Side-chain swaps in a minibinder against a HIT domain-containing protein

The target, a HIT domain-containing protein from the Terrabacteria group: MKPAAACFVCQKVRGEIAIPGGLIYRDELVQATHLFPNRQGLVYLGYLMIEPLRHAPELADLTVEEAQAIGLLMSRLSRALKEILKAEHVYAFVLGDDVPHLHLHLVARHRGAPQQYRGVHVTEWPEAPRGGKAEIITLTARLHAFLAR

The starting binder, 64 residues long: MDFFEEYFEKRLSPEDFKKVKALYDKLVDEVEAKGLSEARYTRKAYKVFEIAYQFAKDNGFPIR

Co-folded model of the target and the binder:
């Protein structure tokens, strides 16, 4: 029972890692944040991460209450992304090969994405809307406010 | 300095940080050289942080 100390997601949950734009959402079971920029300071805007607060390795490990909380948050944030970013579609997927704390990717497909980039590869679209810390702060604040309605 | 480097800089002595940063930079360079999509990059970057954290623990560098 030791891996949680090194776990990046657990450290995010404990507030030990500064999160660009802060938390989009948090309750007693789940949280959402925007994906961190790379070392060049840029990231695909509207790439969200949804994570249980508990160190649950995979979807199969969620309690009923956690699964319900994640499902609801995923639906609410998908609506927010469509309203705020005018996203045409929202992708949701779990990979998790290397970090055994569940993190669900929730990714807006912006208008104009070429067919070849649709799906989990949408962030390979060279002209995709990208931004740095300032754009993440603005987007996170709008998402947070949307959820507080 | 990215958000992961900032984490270590604030919590390690300057001497210990220098060693951890050297490992961290090497690992991130390897990930970036692969030209990964952001989904794959996020997965590897999270793991790179965990490796650097464990390196500090294994070497007895206090993390405040």
């Amino acid at each position: 029972m030791k891996p949680a100390a090194a776990c990046f997601v657990c450290q995010k949950v404990r507030g030990e890692i500064a999160i660009p734009g802060g938390l989009i959402y948090r309750d007693e079971l789940v949280q959402a944040t925007h994906l961190f920029p790379n070392r060049q300071g840029l990231v695909y805007l509207g790439y969200l991460m949804i994570e249980p607060l508990r160190h649950a390795p995979e979807l199969a490990d969620l309690t009923v209450e956690e699964a319900q909380a994640i499902g609801l948050l995923m639906s609410r944030l998908s609506r927010a992304l469509k309203e705020i970013l005018k996203a045409e579609h929202v992708y949701a997927f779990v990979l998790g090969d290397d970090v055994p704390h569940l993190h669900l990717h929730l990714v807006a497909r912006h208008r104009g994405a070429p067919q070849q980039y649709r799906g989990v590869h949408v962030t390979e679209w060279p002209e995709a809307p990208r931004g740095g810390k300032a754009e993440i702060i603005t987007l996170t604040a709008r998402l947070h406010a949307f959820l507080a309605r | 300095m990215d958000f992961f480097e900032e984490y270590f800089e604030k919590r390690l002595s300057p001497e210990d940080f220098k060693k951890v940063k050297a490992l961290y930079d090497k690992l991130v360079d390897e990930v970036e050289a692969k030209g990964l999509s952001e989904a794959r990059y996020t997965r590897k970057a999270y793991k790179v942080f965990e490796i650097a954290y464990q390196f500090a623990k294994d070497n007895g560098f206090p993390i405040r």

The binder's first helix lies against target I17, P20 and F36, and its second meets target R39. Its third runs from target T123, past the loop containing D97 and D98, to the helix containing F8. All structures and binding changes here come from computation, and none from measurement. Each trial makes a swap in the incumbent, the best binder so far.

1. What does D25→G do in the second helix? Prediction: Affinity is essentially unchanged. Aspartate only grazes target R39, and so does glycine, so there is probably little interaction to lose. The starting design remains the incumbent.

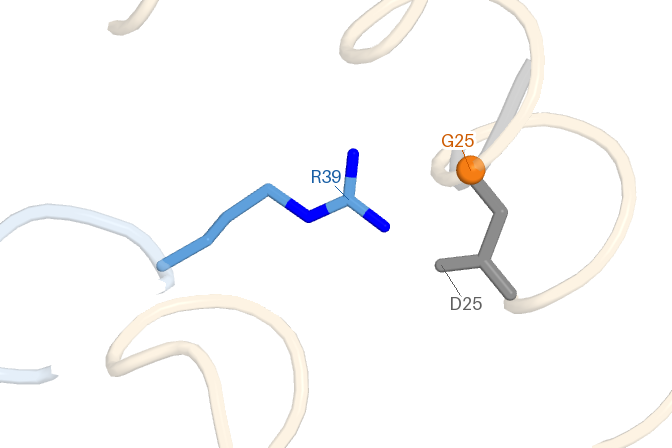
D25→G beside target R39, with the old side chain in gray, the new one in orange and target residues in blue. Each close-up shows one of several predicted models, with close polar atoms joined by dashes; the text follows the consensus of the predictions, so the two can differ.

2. How does the charge reversal E38→K fare in the third helix? Prediction: Modelled affinity holds level, and the swap is not kept. Glutamate hydrogen-bonds to the backbone of target Y44, contacts target T123 and forms a salt bridge with target R130. Lysine merely brushes target N38 and Q40. New contacts elsewhere, including binder A45 against target F36, may compensate, or the glutamate may contribute little.

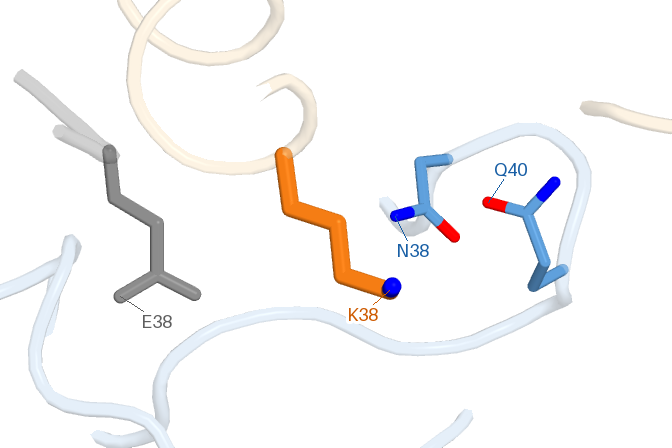
E38→K near target N38 and Q40, with the old binder laid onto the new pose.

3. What follows from F3→Y in the first helix? Prediction: There is no clear change in affinity. Both rings rest against target P20 and F36, and tyrosine also reaches A18 and P37. The wider contact apparently adds little, and the incumbent stands.

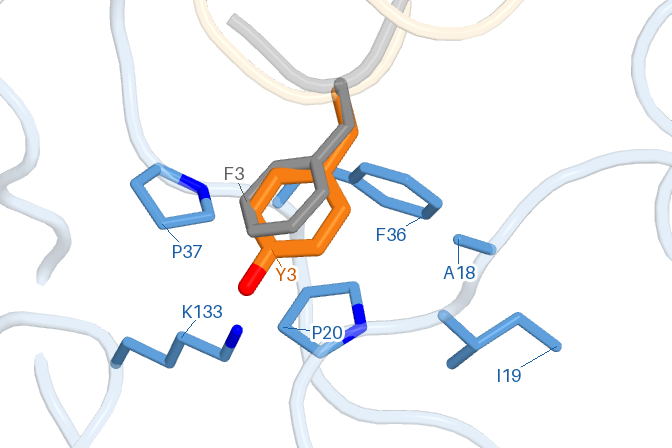
F3→Y with target A18, I19, P20, F36, P37 and K133.

4. What happens with R43→D in the third helix? Prediction: Computed affinity increases greatly, and this variant becomes the incumbent. Arginine hardly engages the target's D97–V99 loop. Aspartate nestles against target G96 and D98, hydrogen-bonding to the backbone of D97, D98 and V99 and to H103. Backbone NH groups are good partners for a carboxylate, which plausibly outweighs the nearby negative charge of target D98 and the loss of binder E38's salt bridge.

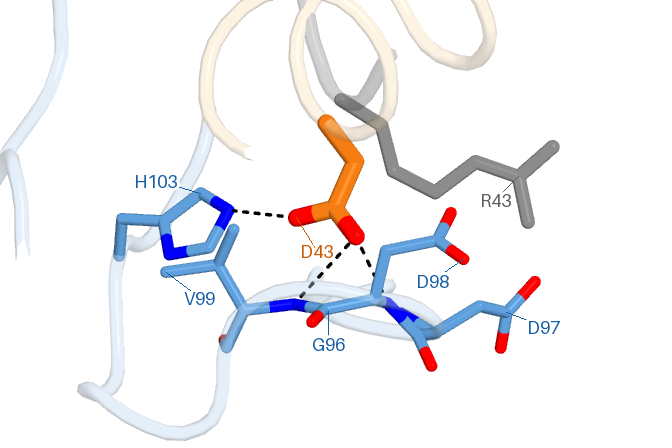
R43→D with target G96, D97, D98, V99 and H103.

5. What is the effect of V28→E in the second helix? Prediction: Affinity stays about the same, so valine remains. Either side chain leans on target R39. Binder D2 and E38 gain salt bridges to target R39 and R130, while binder E6 loses one to target K133, with no evident net benefit.

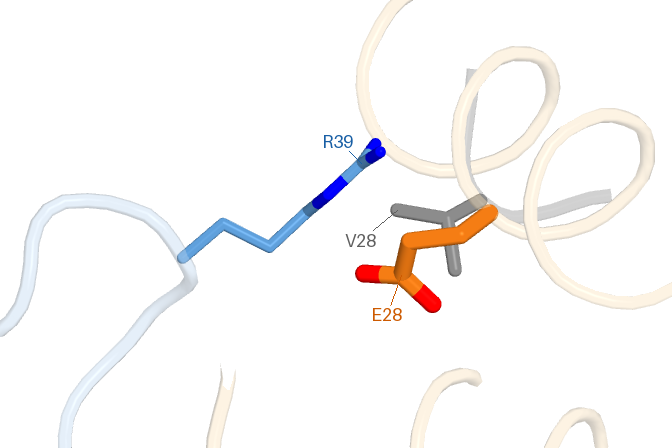
V28→E beside target R39.

6. How does E38→M compare with the incumbent? Prediction: The two are about equal in affinity, and glutamate stays. Methionine gives up the hydrogen bond to the backbone of target Y44, keeps contact with T123 and adds L35 and Y47. This looks like an even trade of polar for nonpolar contact.

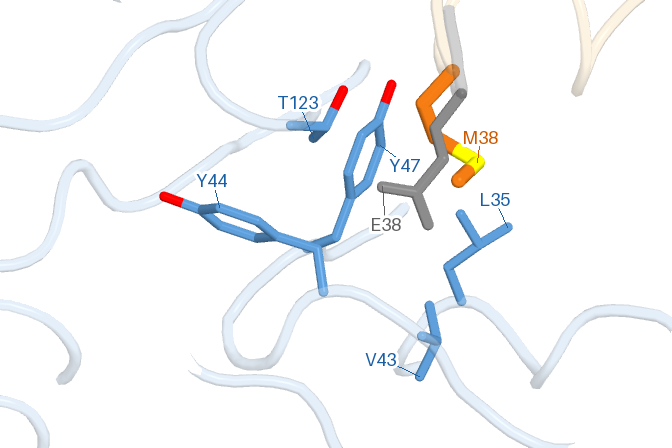
E38→M with target L35, V43, Y44, Y47 and T123.

7. What does Y7→A do in the first helix? Prediction: Expected affinity increases, and the swap joins R43→D in the incumbent. Tyrosine hydrogen-bonds to target Q11 and lies against target I17, which alanine only skims. Binder R11 now bonds to Q11 and exchanges its hydrogen bond with the backbone of target E16 for a salt bridge to that residue. Removing the ring may let this arginine settle into a better position.

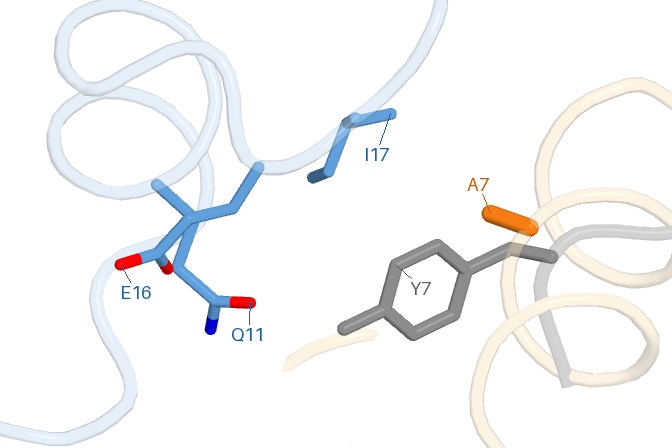
Y7→A with target Q11, E16 and I17.

8. What comes of lengthening the acid with D43→E? Prediction: Affinity scarcely moves, and aspartate is retained. Glutamate hydrogen-bonds to the target backbone at G96 instead of D97 and D98, keeps the bond to target H103 and adds one to H105. This site seems able to hold a carboxylate at either length.

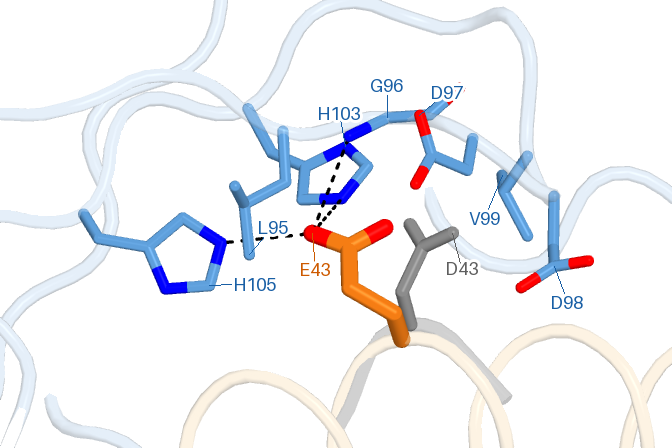
D43→E with the target's L95–V99 loop, H103 and H105.

9. How does E50→F fare in the third helix? Prediction: Modelled affinity decreases sharply, and the swap is dropped. Glutamate fits among target A6, C7, F8 and V99 and hydrogen-bonds to the backbone of F8. Phenylalanine touches target A6, C7 and Q11 but cannot make that bond, a likely cause of the decline. Binder R11 also loses its bond to Q11 and its salt bridge.

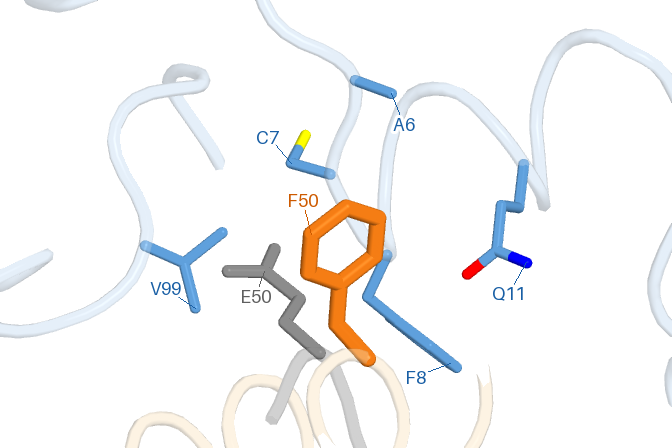
E50→F with target A6, C7, F8, Q11 and V99.

10. What happens with T42→W in the same helix? Prediction: Computed affinity decreases, so threonine stays. It sits against target L35 and M49, whereas tryptophan leaves M49 and spreads along target L35 through N38. Binder D43 also loses its close fit against target D98, suggesting that the bulky ring disturbs its neighbor.

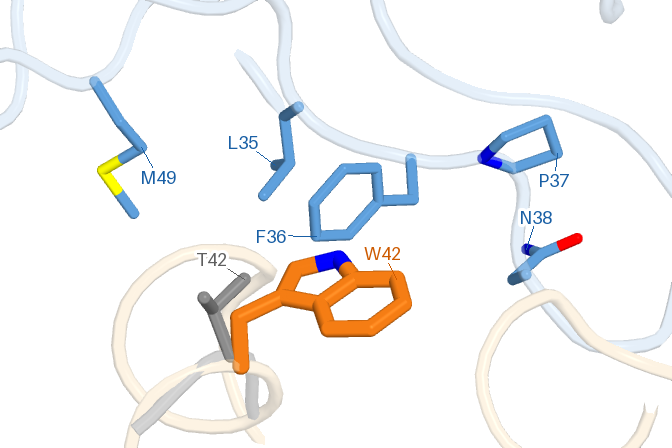
T42→W with target L35, F36, P37, N38 and M49.

11. What is the result of E50→Y? Prediction: There is a large decrease in affinity, and the incumbent stands. Tyrosine hydrogen-bonds to the backbone of target A6 but gives up glutamate's contacts with target F8 and V99. Binder R11 loses the same interactions as in trial 9. Together, the two rings suggest that this spot needs a slimmer group that can accept a hydrogen bond from the F8 backbone.

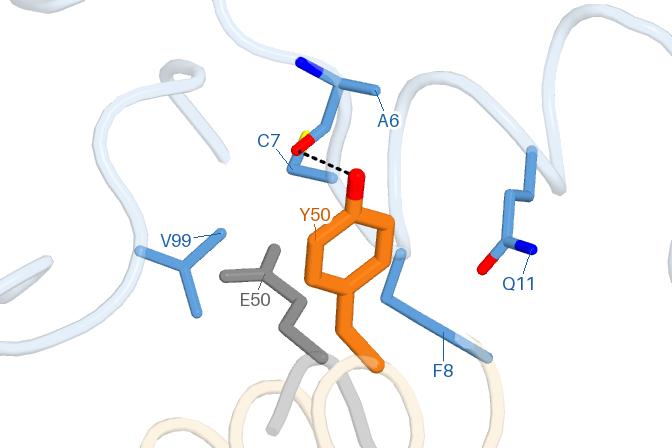
E50→Y with target A6, C7, F8, Q11 and V99.

12. What does enlarging the ring with F49→W do? Prediction: Expected affinity decreases, and phenylalanine is kept. Both third-helix side chains meet target F8, Q11 and I17, so their own contacts do not explain the result. Losses elsewhere, including binder F3 against target F8, hint that the extra bulk shifts the fit.

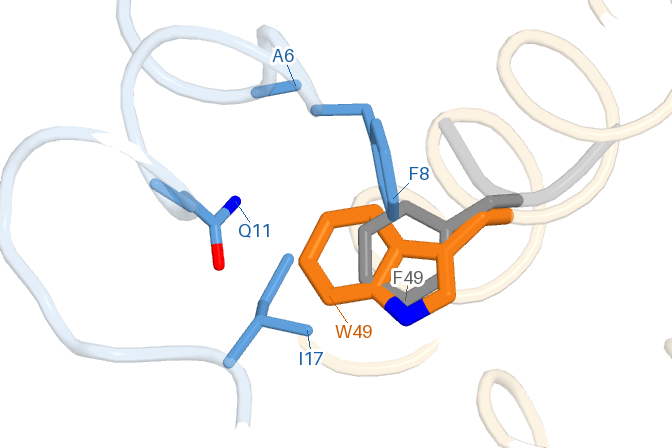
F49→W with target A6, F8, Q11 and I17.

13. How does K10→Y fare in the first helix? Prediction: Affinity decreases, and the swap is set aside. Lysine only brushes target A18, and tyrosine finds no lasting partner on the target. The cost may be indirect, since binder F3, F4 and E32 lose packing against target P20, F8 and R39, respectively.

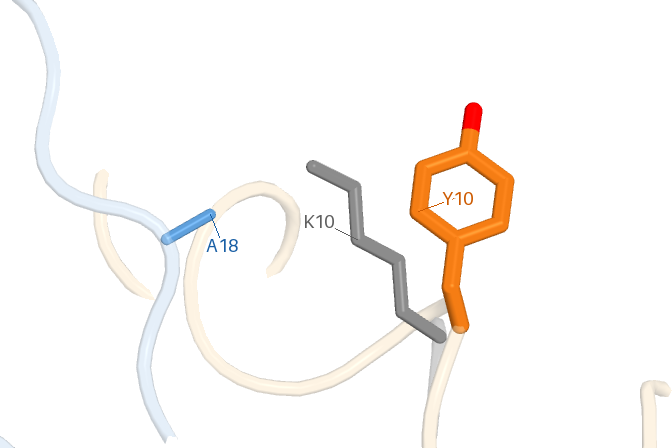
K10→Y near target A18.

14. What follows from E38→L? Prediction: Modelled affinity is about level, leaving the incumbent in place. In this incumbent, glutamate rests against target L35, Y47 and T123, and leucine does likewise. With lysine and methionine also tolerated, charge appears to matter little here.

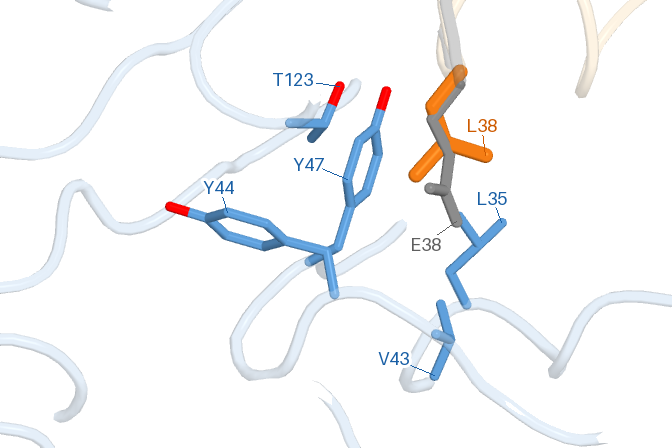
E38→L with target L35, V43, Y44, Y47 and T123.

15. What is the effect of Y53→H in the third helix? Prediction: Computed affinity decreases steeply, so tyrosine stays. It covers target A6 and Q11, while histidine reaches only Q11, and binder F49 loses its own contact with Q11. The smaller, more polar ring probably supports this end of the interface less well.

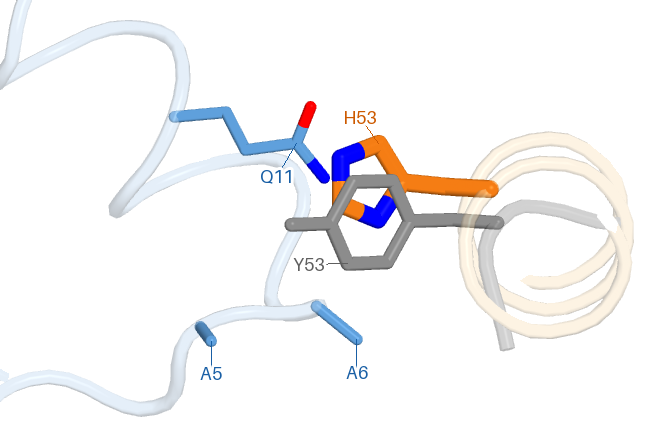
Y53→H with target A5, A6 and Q11.

16. What happens with F3→V? Prediction: Expected affinity increases, and the swap is carried forward in the incumbent. Valine keeps target P20 and F36 while giving up F8, I17 and I19. Binder A7 now settles against target I17, and binder D25 forms a salt bridge with target R39. Since tyrosine brings no gain here, a smaller side chain may seat the first helix better, although the two swaps are made in different incumbents.

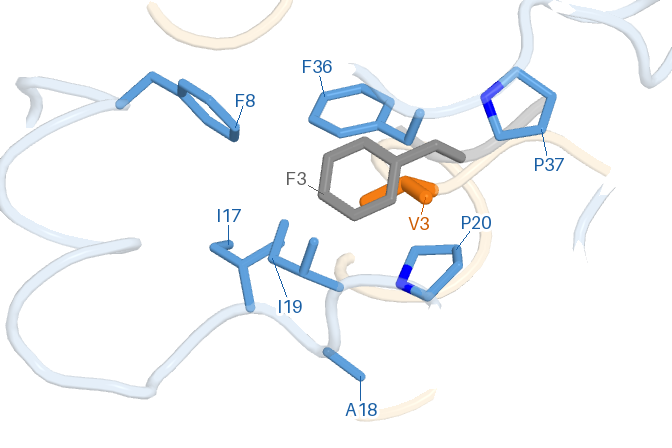
F3→V with target F8, I17 through P20, F36 and P37.

17. What does D29→N do in the second helix? Prediction: Affinity is much the same, and aspartate remains. A salt bridge with target R39 becomes a hydrogen bond. Binder D25 and E32 also pair with that arginine, which may make this charge dispensable.

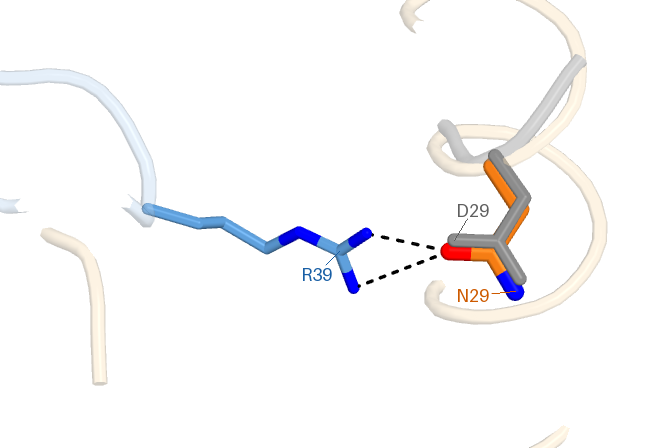
D29→N beside target R39.

18. How does A39→Q fare in the third helix? Prediction: No appreciable change in affinity results, and alanine stays. Glutamine preserves the contact with target F93 and adds hydrogen bonds to target T123 and the backbone of V120. These may only repay the cost of taking a flexible polar side chain out of water.

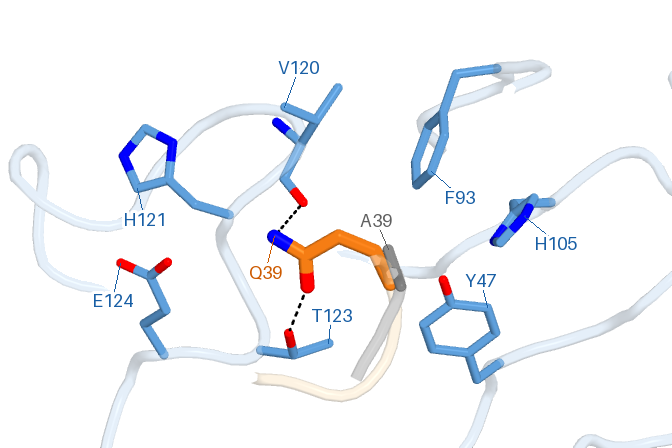
A39→Q with nearby target residues, including F93, V120 and T123.

The best design overall carries F3→V + Y7→A + R43→D, and its predicted affinity is far higher than that of the start, with a confidently modelled interface.

Its sequence: MDVFEEAFEKRLSPEDFKKVKALYDKLVDEVEAKGLSEARYTDKAYKVFEIAYQFAKDNGFPIR

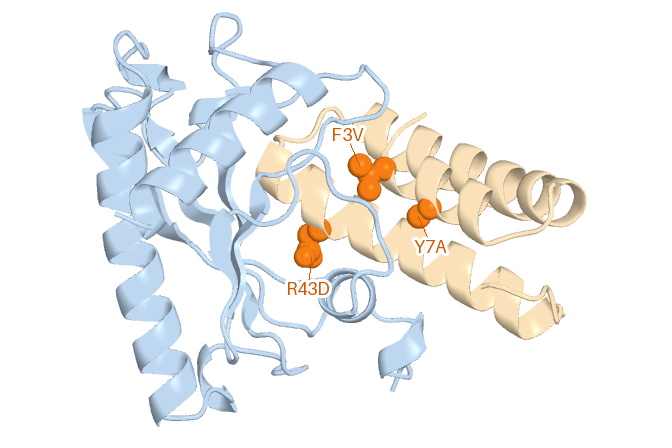
The final complex, with the target in pale blue, the binder in pale orange and side chains that differ from the start as orange spheres.

The predictions favor a binder anchored by its third helix, with two carboxylates that engage the target's backbone. Binder position 43 takes aspartate or glutamate against the target's G96–V99 loop and H103, and position 50 prefers glutamate at target F8. Around them, the predictions favor a compact threonine at 42 against target L35, phenylalanine at 49 against target F8 and I17, and tyrosine at 53 against target A6 and Q11.

In the first helix, they favor small nonpolar residues, valine at 3 and alanine at 7, with binder R11 reaching target Q11 and E16. Position 38 accepts varied chemistry, and the single swaps tried at 25, 28, 29 and 39 make little difference. The changes to avoid most, by these predictions, are an aromatic ring at 50 and histidine at 53, followed by tryptophan at 42 or 49 and tyrosine at 10. Extra contacts alone are a poor guide to predicted affinity at this site.